The target is Geobacillus UPF0346 protein GK1571: MAKSFYRYLLRFRHGHQEDPVVRFANGAYEDHSFPKGSTDYEELSGYLELNGDYLESMVVFDELWEQFLHEA

The starting binder is a nanobody, numbered sequentially along its chain: EVQLLESGGGLVQPGGSLRLSCAASGRDVLFPGMAWFRQAPGKERELVSEIRLVGPPTYADSVKGRFTISRDNSKNTLYLQMNSLKPEDTAVYYCNAEFRRRGVTTEYWGQGTLVTVSS

Here is the predicted structure of the unmutated complex.
């Protein structure tokens, strides 16, 4: 099956807005510049450091990245 | 400097309930994983329950259906609701928190809170 972190992330859009995972998913969905096809941790990490106002903390990205890797 | 402080332990009769709390302090840190462990006298420390930012909580078979883990991220606090307590649940309960960035994991432990289940 093809892997896509962006598609994996969008699965979490539904839930409490207070949940940092839900906020990340919805923020990325609204972010037209999000690198949707990227499979590169450093590229995604670098993008979010500079442009991820919707991401409460980089530890949220790291947790989802690890879970994404285990699902594939 | 992160510190974990457990509370809510005590003496309770079989069939009773307790609610444990673990407050994290020191820095504003979001933990991707938090857990409760317990250690009875003369036994190895065992995982009781874990909750992560992603996925459902997990439980040891011996506590499923009786214990409920939860967390309040706004207060950086972990909880364990313990119902239908048995003498076998007697142990020191420890809070554990995981911090992970860029593949490097650091674990933090509390000092423990004693739960005694006895008539």
């Amino acid at each position: 099956m093809a892997k896509s972190f962006y598609r994996y992330l969008l699965r979490f859009r539904h839930g409490h807005q207070e949940d940092p995972v839900v906020r990340f998913a919805n923020g990325a969905y609204e972010d037209h510049s999000f690198p949707k096809g990227s499979t590169d941790y450093e590229e995604l990490s670098g993008y979010l450091e500079l442009n991820g106002d919707y991401l409460e903390s980089m530890v949220v990205f790291d947790e989802l990245w690890e879970q994404f890797l285990h699902e594939a | 400097e992160v510190q974990l402080l457990e509370s809510g332990g005590g003496l309770v009769q079989p069939g009773g309930s307790l609610r444990l709390s673990c407050a994290a302090s020191g820095r504003d840190v979001l933990f991707p994983g938090m857990a409760w462990f317990r250690q009875a006298p003369g036994k190895e420390r065992e995982l009781v329950s874990e909750i992560r930012l992603v996925g459902p909580p997990t439980y040891a078979d011996s506590v499923k259906g009786r214990f409920t883990i939860s967390r309040d991220n706004s207060k950086n606090t972990l909880y364990l609701q313990m119902n239908s307590l048995k003498p076998e649940d007697t142990a020191v309960y420890y809070c554990n928190a995981e911090f992970r960035r860029r593949g490097v994991t650091t674990e933090y432990w509390g000092q423990g809170t004693l739960v005694t289940v006895s008539s």

All structures and binding effects here are computed predictions, not measurements.

Q: In the binder's CDR1, Phe31 makes no lasting target contact. What does changing phenylalanine 31 to tryptophan do to affinity?

A: Predicted affinity holds steady. Trp31 finds no lasting partner either, although binder Val54 gains contact with target Glu63. The starting design remains the parent, the best design so far.

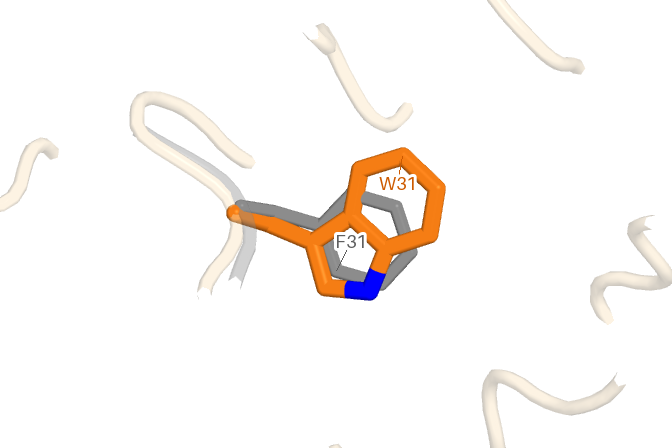
Phenylalanine 31 to tryptophan, with the old side chain gray and the new orange; target residues, blue in close-ups, are too distant to appear. Throughout, dashed lines are the polar contacts of just the one model drawn; some don't hold up in repeat predictions, and the text doesn't count them.

Q: Binder Leu30 touches target Pro20, Pro32 touches Glu63, and CDR3's Arg101 forms salt bridges with target Glu49 and Asp62. Does changing leucine 30 to threonine, proline 32 to histidine and arginine 101 to lysine weaken or strengthen association?

A: It greatly weakens predicted association, leaving no reliable bound arrangement. Lysine keeps arginine's charge but may not reproduce its hydrogen bonds, though no single change can be blamed.

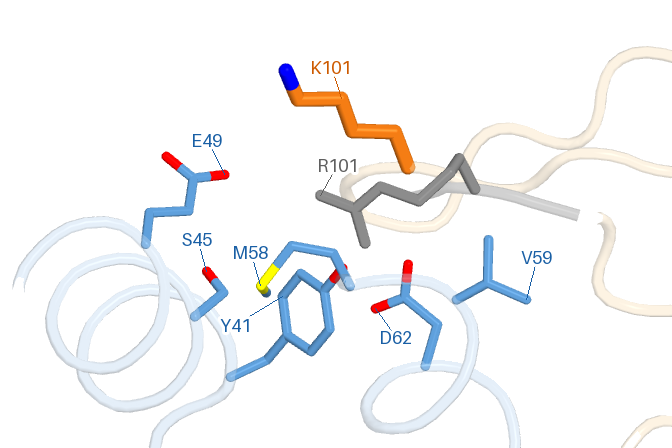
Arginine 101 to lysine, near target Tyr41, Glu49 and Asp62.

Q: Binder Pro32 rests against target Glu63. Does changing proline 32 to serine hurt binding?

A: No, it is predicted to help, and this mutant becomes the parent. Ser32 only grazes Glu63, but binder Asp28 gains target Ser57 and Val59, and binder Phe31 reaches Pro20. Removing rigid proline may let CDR1 settle against the target.

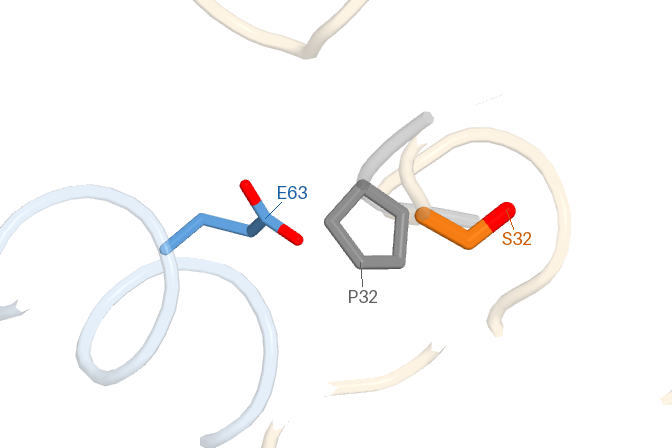
Proline 32 to serine, beside target Glu63.

Q: Binder Gly33 just brushes target Glu63. If we change glycine 33 to lysine, does the binder hold on any differently?

A: Not really, in the prediction, so the parent stays. Lys33 has no stable partner. The new Asp28 contacts and Phe31's contact with Pro20 disappear, perhaps offset by binder Leu30 and Asn73 meeting target Pro20, and Ser74 meeting target Glu18.

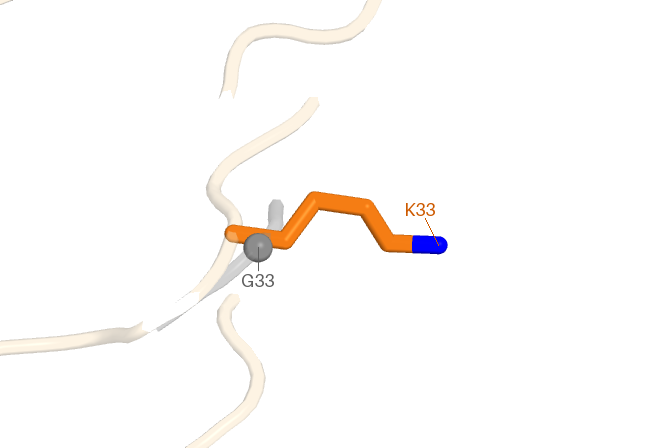
Glycine 33 to lysine, with no target residue near enough to draw.

Q: Binder Phe31 now lies against target Pro20, Glu56, Ser57, Val59 and Val60. Does the phenylalanine 31 to aspartate mutant bind more tightly than the parent?

A: No, predicted binding is far weaker, and no convincing complex emerges. A small carboxylate probably suits neither the nonpolar side chains here nor the acidic Glu56.

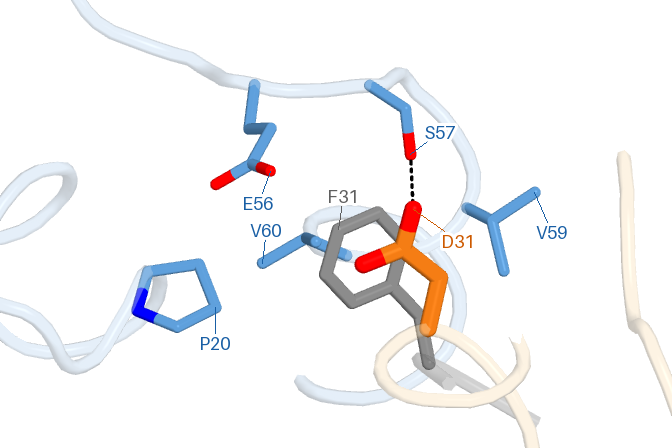
Phenylalanine 31 to aspartate, near target Pro20, Glu56 and Val60.

Q: In CDR2, Leu53 touches target Val21, Val60 and Glu63, and Val54 touches target Phe12, Val21, Leu64 and Gln67; CDR3's Phe99 meets Val59. How would changing leucine 53 and valine 54 to phenylalanine, plus phenylalanine 99 to isoleucine, affect the interaction?

A: It would be expected to weaken it. Phe53 adds target Pro20, Phe54 trades Phe12 for Glu63, and Ile99 keeps Val59. The rings may be too bulky for this patch, but the changes are not tested separately.

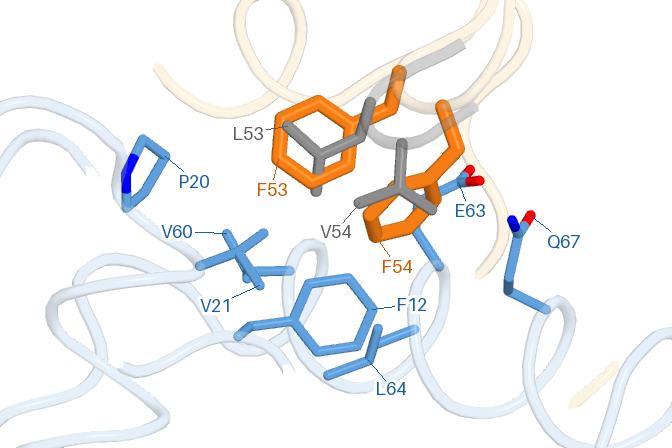
Leucine 53 and valine 54 to phenylalanine, near target Phe12, Val21, Val60 and Leu64.

Q: Binder Phe31 covers the target's Pro20 patch, Gly33 skims Glu63, and Arg102 hydrogen-bonds to target Tyr41 and Ser45 while pairing with Glu42 and Glu49. What does changing phenylalanine 31 to tryptophan, glycine 33 to lysine and arginine 102 to methionine do to affinity?

A: It raises predicted affinity, and all three changes carry forward. Trp31 covers much the same patch, Lys33 hardly engages, and Met102 leans on Tyr41 without the salt bridges. Binder Leu53 and Val54 gain backbone hydrogen bonds to target Gln67. The first two changes are individually neutral in earlier mutants, suggesting either methionine or the combination matters.

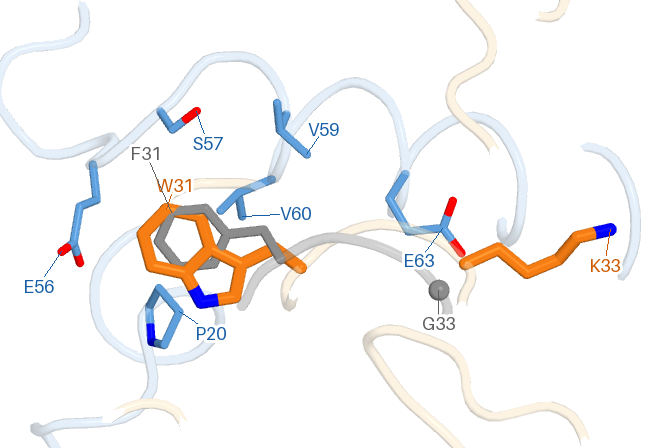
Phenylalanine 31 to tryptophan and glycine 33 to lysine, near target Pro20, Val60 and Glu63.

Q: Binder Leu30 has no steady partner, Trp31 covers the target's Pro20 patch, and Val54 meets target Phe12, Val21, Leu64 and Gln67. Does changing leucine 30 to isoleucine, tryptophan 31 to phenylalanine and valine 54 to isoleucine weaken or strengthen association?

A: It weakens modelled association. Local contacts largely persist, but binder Arg52 loses its salt bridge to target Glu63, and Leu53 its backbone bond to Gln67. A subtle shift of CDR2 may be responsible.

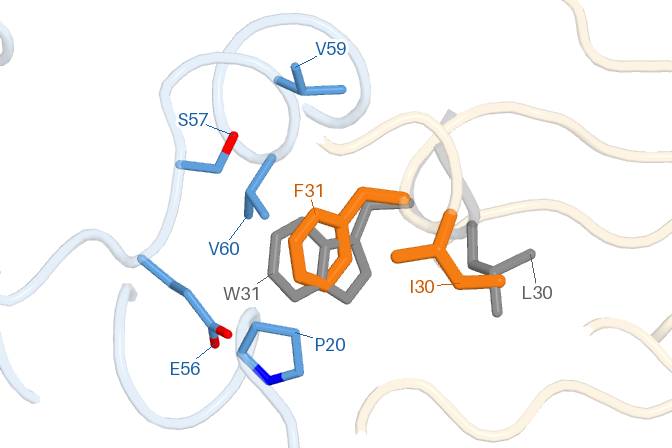
Tryptophan 31 to phenylalanine and leucine 30 to isoleucine, near target Pro20, Val59 and Val60.

Q: Binder Arg52 pairs with target Glu63 and rests on Gln67. Does changing arginine 52 to tyrosine hurt binding?

A: Yes, predicted binding suffers badly. Tyr52 merely grazes Gln67, and its uncharged ring cannot form the salt bridge, which likely explains the loss.

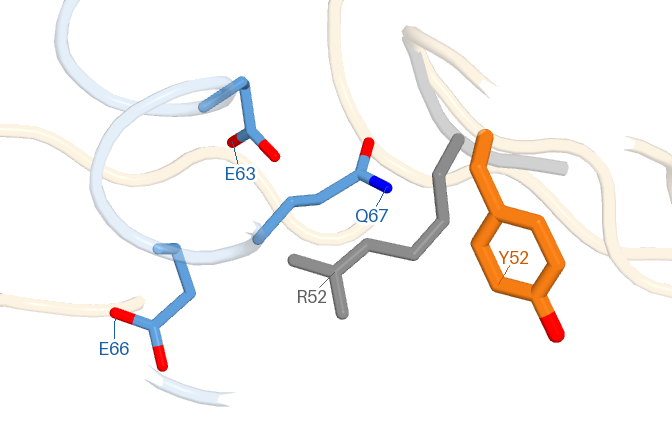
Arginine 52 to tyrosine, near target Glu63, Glu66 and Gln67.

Q: Binder Asp28 hydrogen-bonds to target Ser57 and touches Val59, while Val54 occupies the target's Phe12 patch. If we change aspartate 28 to asparagine and valine 54 to serine, does the binder hold on differently?

A: Yes, its predicted hold is far poorer, with no dependable placement. Polar serine may leave the hydrophobic patch poorly covered, though Asn28 could also contribute.

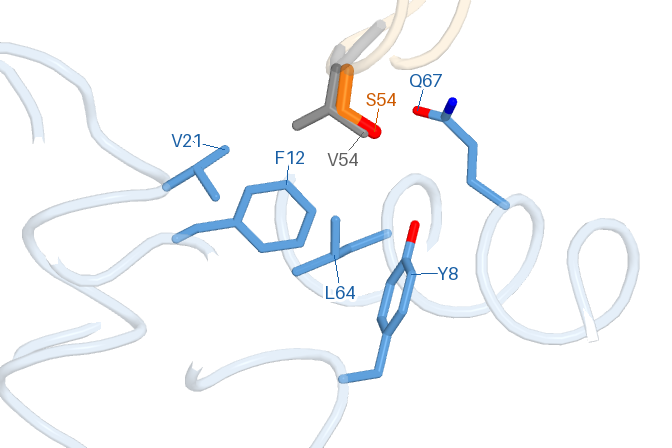
Valine 54 to serine, overlaid on the parent's pose, near target Phe12, Val21 and Leu64.

Q: Binder Lys33 scarcely reaches target Glu63. Does the lysine 33 to arginine mutant bind more tightly than the parent?

A: No, computed binding is essentially unchanged, and lysine stays. Arg33 is just as peripheral, which probably makes the choice unimportant.

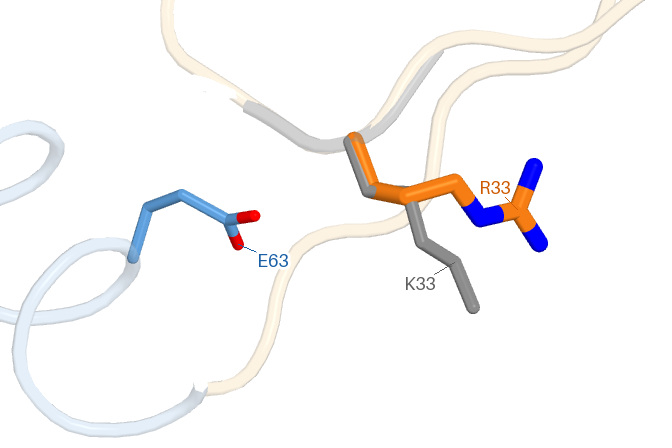
Lysine 33 to arginine, beside target Glu63.

Q: Binder Met102 leans on target Tyr41. How would changing methionine 102 to glutamate affect the interaction?

A: It would weaken the predicted interaction. Glu102 makes a backbone hydrogen bond to target Asp62 but leaves Tyr41. Its negative charge is probably unwelcome near Glu49 and Asp62.

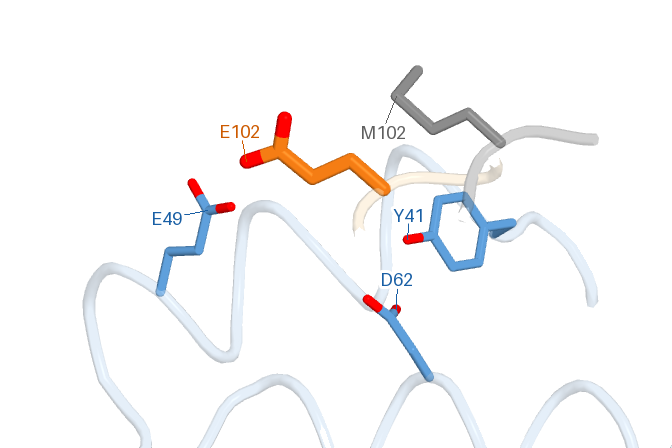
Methionine 102 to glutamate, with the parent overlaid on the mutant's pose, near target Tyr41, Glu49 and Asp62.

Q: Binder Asp28 bonds to target Ser57, and binder Arg52 pairs with Glu63. What does changing aspartate 28 to glycine and arginine 52 to serine do to affinity?

A: It sharply lowers predicted affinity, and the binder cannot be placed with confidence. Removing polar anchors from both CDR1 and CDR2 is a plausible cause.

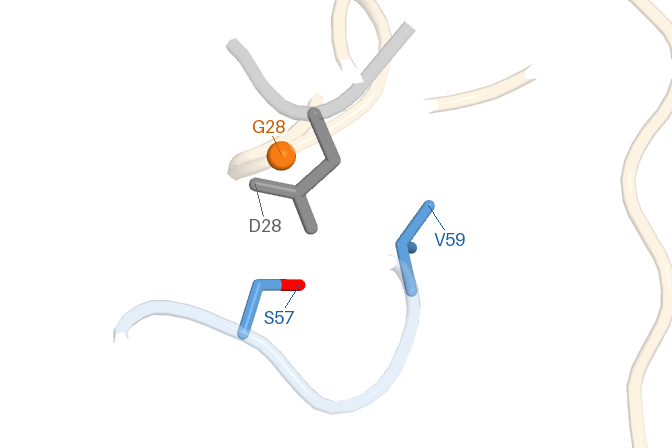
Aspartate 28 to glycine, near target Ser57 and Val59.

Q: In CDR3, Arg100 lies against target Glu66 in a salt bridge, while Glu107 has no lasting target contact. Does changing arginine 100 to isoleucine and glutamate 107 to glutamine weaken or strengthen association?

A: It strengthens predicted association, making this mutant the parent. Ile100 still touches Glu66, without the salt bridge, and Gln107 remains unengaged. These contacts do not explain the gain.

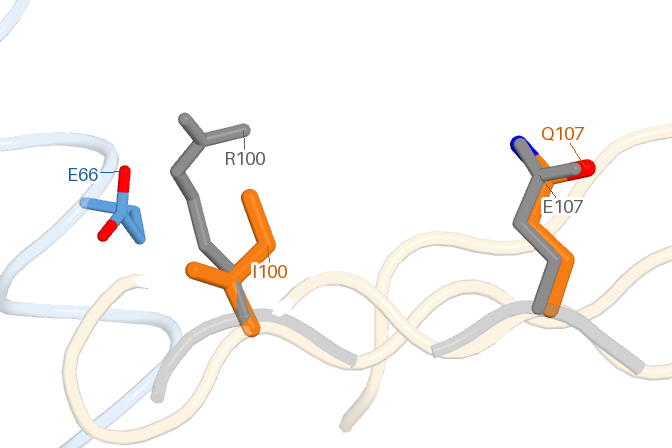
Arginine 100 to isoleucine and glutamate 107 to glutamine, with target Glu66.

Q: Binder Arg52, Val54 and Ile100 meet the target's Glu63, Phe12 patch and Glu66, respectively. Does changing arginine 52 to phenylalanine, valine 54 to glycine and isoleucine 100 to phenylalanine hurt binding?

A: Yes, severely in the prediction, which yields no trustworthy complex. Phenylalanine cannot supply the salt bridge and glycine has no side chain to bury, so several losses may add up.

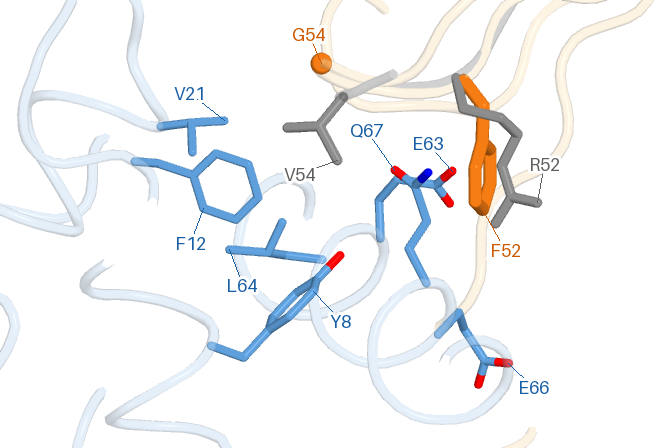
Valine 54 to glycine and arginine 52 to phenylalanine, overlaid on the parent's pose, near target Phe12, Glu63 and Gln67.

Q: Binder Arg52 engages target Glu63 and Gln67, and binder Ile100 touches Glu66. If we change arginine 52 to histidine and isoleucine 100 to asparagine, does the binder hold on differently?

A: Yes, its modelled hold loosens. Asn100 keeps Glu66, but His52 only skims Gln67, and binder Leu53 loses its backbone bond there. Shorter, mostly neutral histidine seems a poor substitute for arginine.

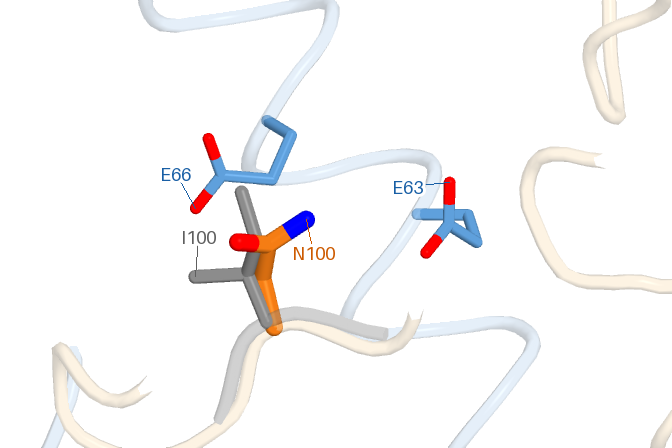
Isoleucine 100 to asparagine, near target Glu63 and Glu66.

Q: Binder Ser32 lightly brushes target Val59 and Glu63, the partner of binder Arg52. With serine 32 to histidine and arginine 52 to histidine, does the mutant bind more tightly than the parent?

A: No, predicted binding is far weaker. His32 touches Val59 and hydrogen-bonds to Glu63, but the salt bridge is gone, and binder Leu53, Phe99 and Arg101 lose links to target Gln67, Val59 and Ser45, respectively. The new contacts apparently cannot compensate.

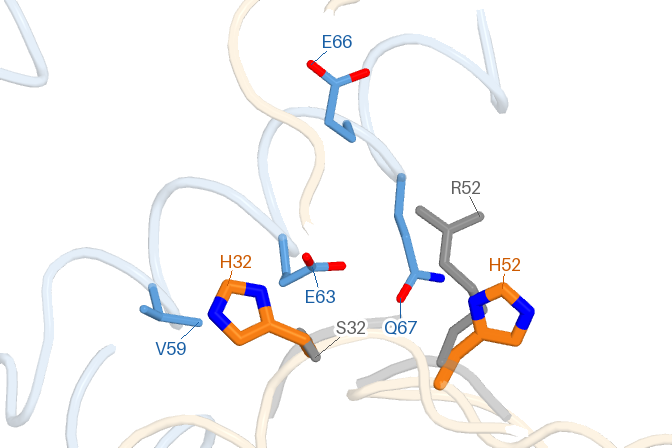
Serine 32 and arginine 52 to histidine, near target Val59, Glu63 and Gln67.

Q: Binder Arg101 hydrogen-bonds to target Tyr41 and Ser45 and pairs with Glu49 and Asp62. How would changing arginine 101 to tyrosine affect the interaction?

A: It would weaken the computed interaction. Tyr101 hardly reaches Asp62, and binder Met102 loses its packing against Tyr41. A neutral hydroxyl probably cannot replace arginine's charged network.

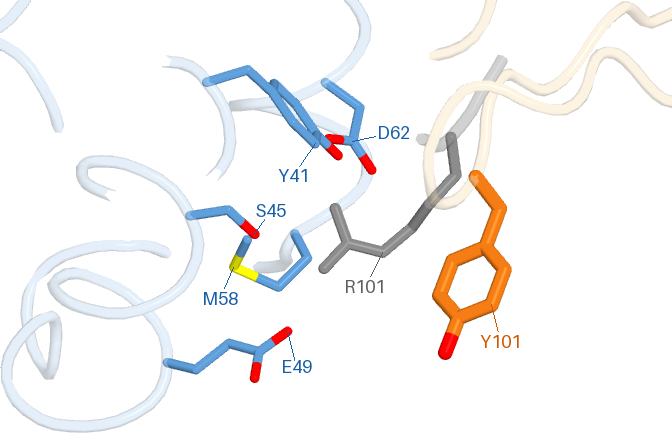
Arginine 101 to tyrosine, near target Tyr41, Ser45, Glu49 and Asp62.

Q: Binder Arg101 makes that same network in the unchanged parent. What does changing arginine 101 to tryptophan do to affinity?

A: It greatly lowers predicted affinity. Trp101 makes only glancing contact with target Asp62. The bulky, uncharged indole likely fits this acidic site poorly.

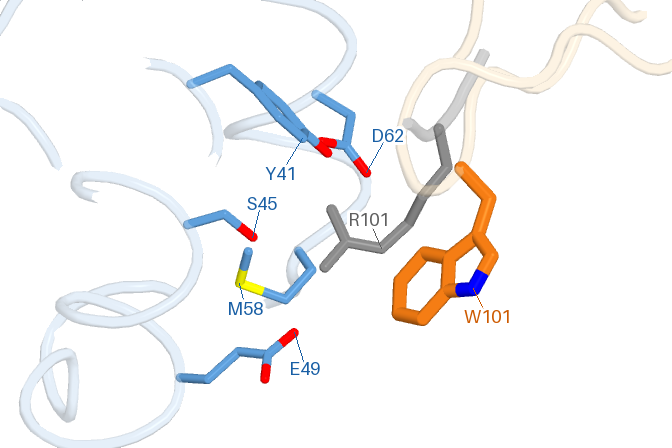
Arginine 101 to tryptophan, near target Tyr41, Ser45, Glu49 and Asp62.

The best design overall, predicted to bind far better than the start, is: EVQLLESGGGLVQPGGSLRLSCAASGRDVLWSKMAWFRQAPGKERELVSEIRLVGPPTYADSVKGRFTISRDNSKNTLYLQMNSLKPEDTAVYYCNAEFIRMGVTTQYWGQGTLVTVSS

It carries phenylalanine 31 to tryptophan, proline 32 to serine, glycine 33 to lysine, arginine 100 to isoleucine, arginine 102 to methionine and glutamate 107 to glutamine, and its interface is modelled with confidence.

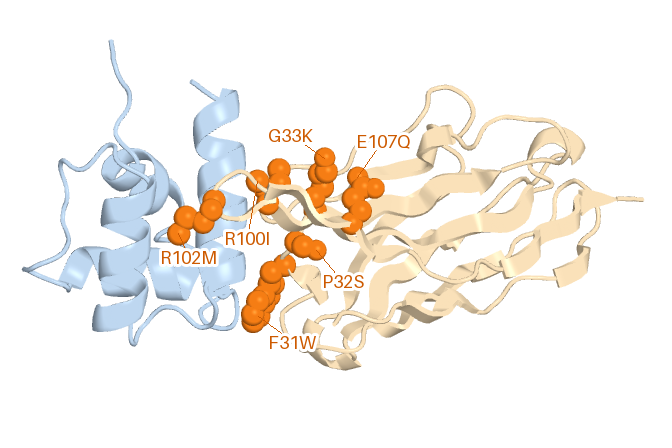
The final complex, with the target pale blue, the binder pale orange and side chains that differ from the start as orange spheres.

Against this target, the predictions favor arginine at binder position 52, facing target Glu63, and at 101, facing Glu49 and Asp62. Positive charge is not rewarded everywhere: it makes little difference at 33, and the best design does without it at 100 and 102, where isoleucine and methionine meet target Glu66 and Tyr41.

They also favor an aromatic residue at binder position 31, over target Pro20 and Val60, and modest aliphatic side chains at 53 and 54, covering target Phe12, Val21, Val60 and Leu64 with backbone bonds to Gln67. Serine is preferred to proline at 32, with binder Asp28 bonding to target Ser57 and Phe99 resting on Val59. They argue against replacing either key arginine or placing acids at 31 or 102 and, less certainly because those changes come in groups, against enlarging or shrinking Val54.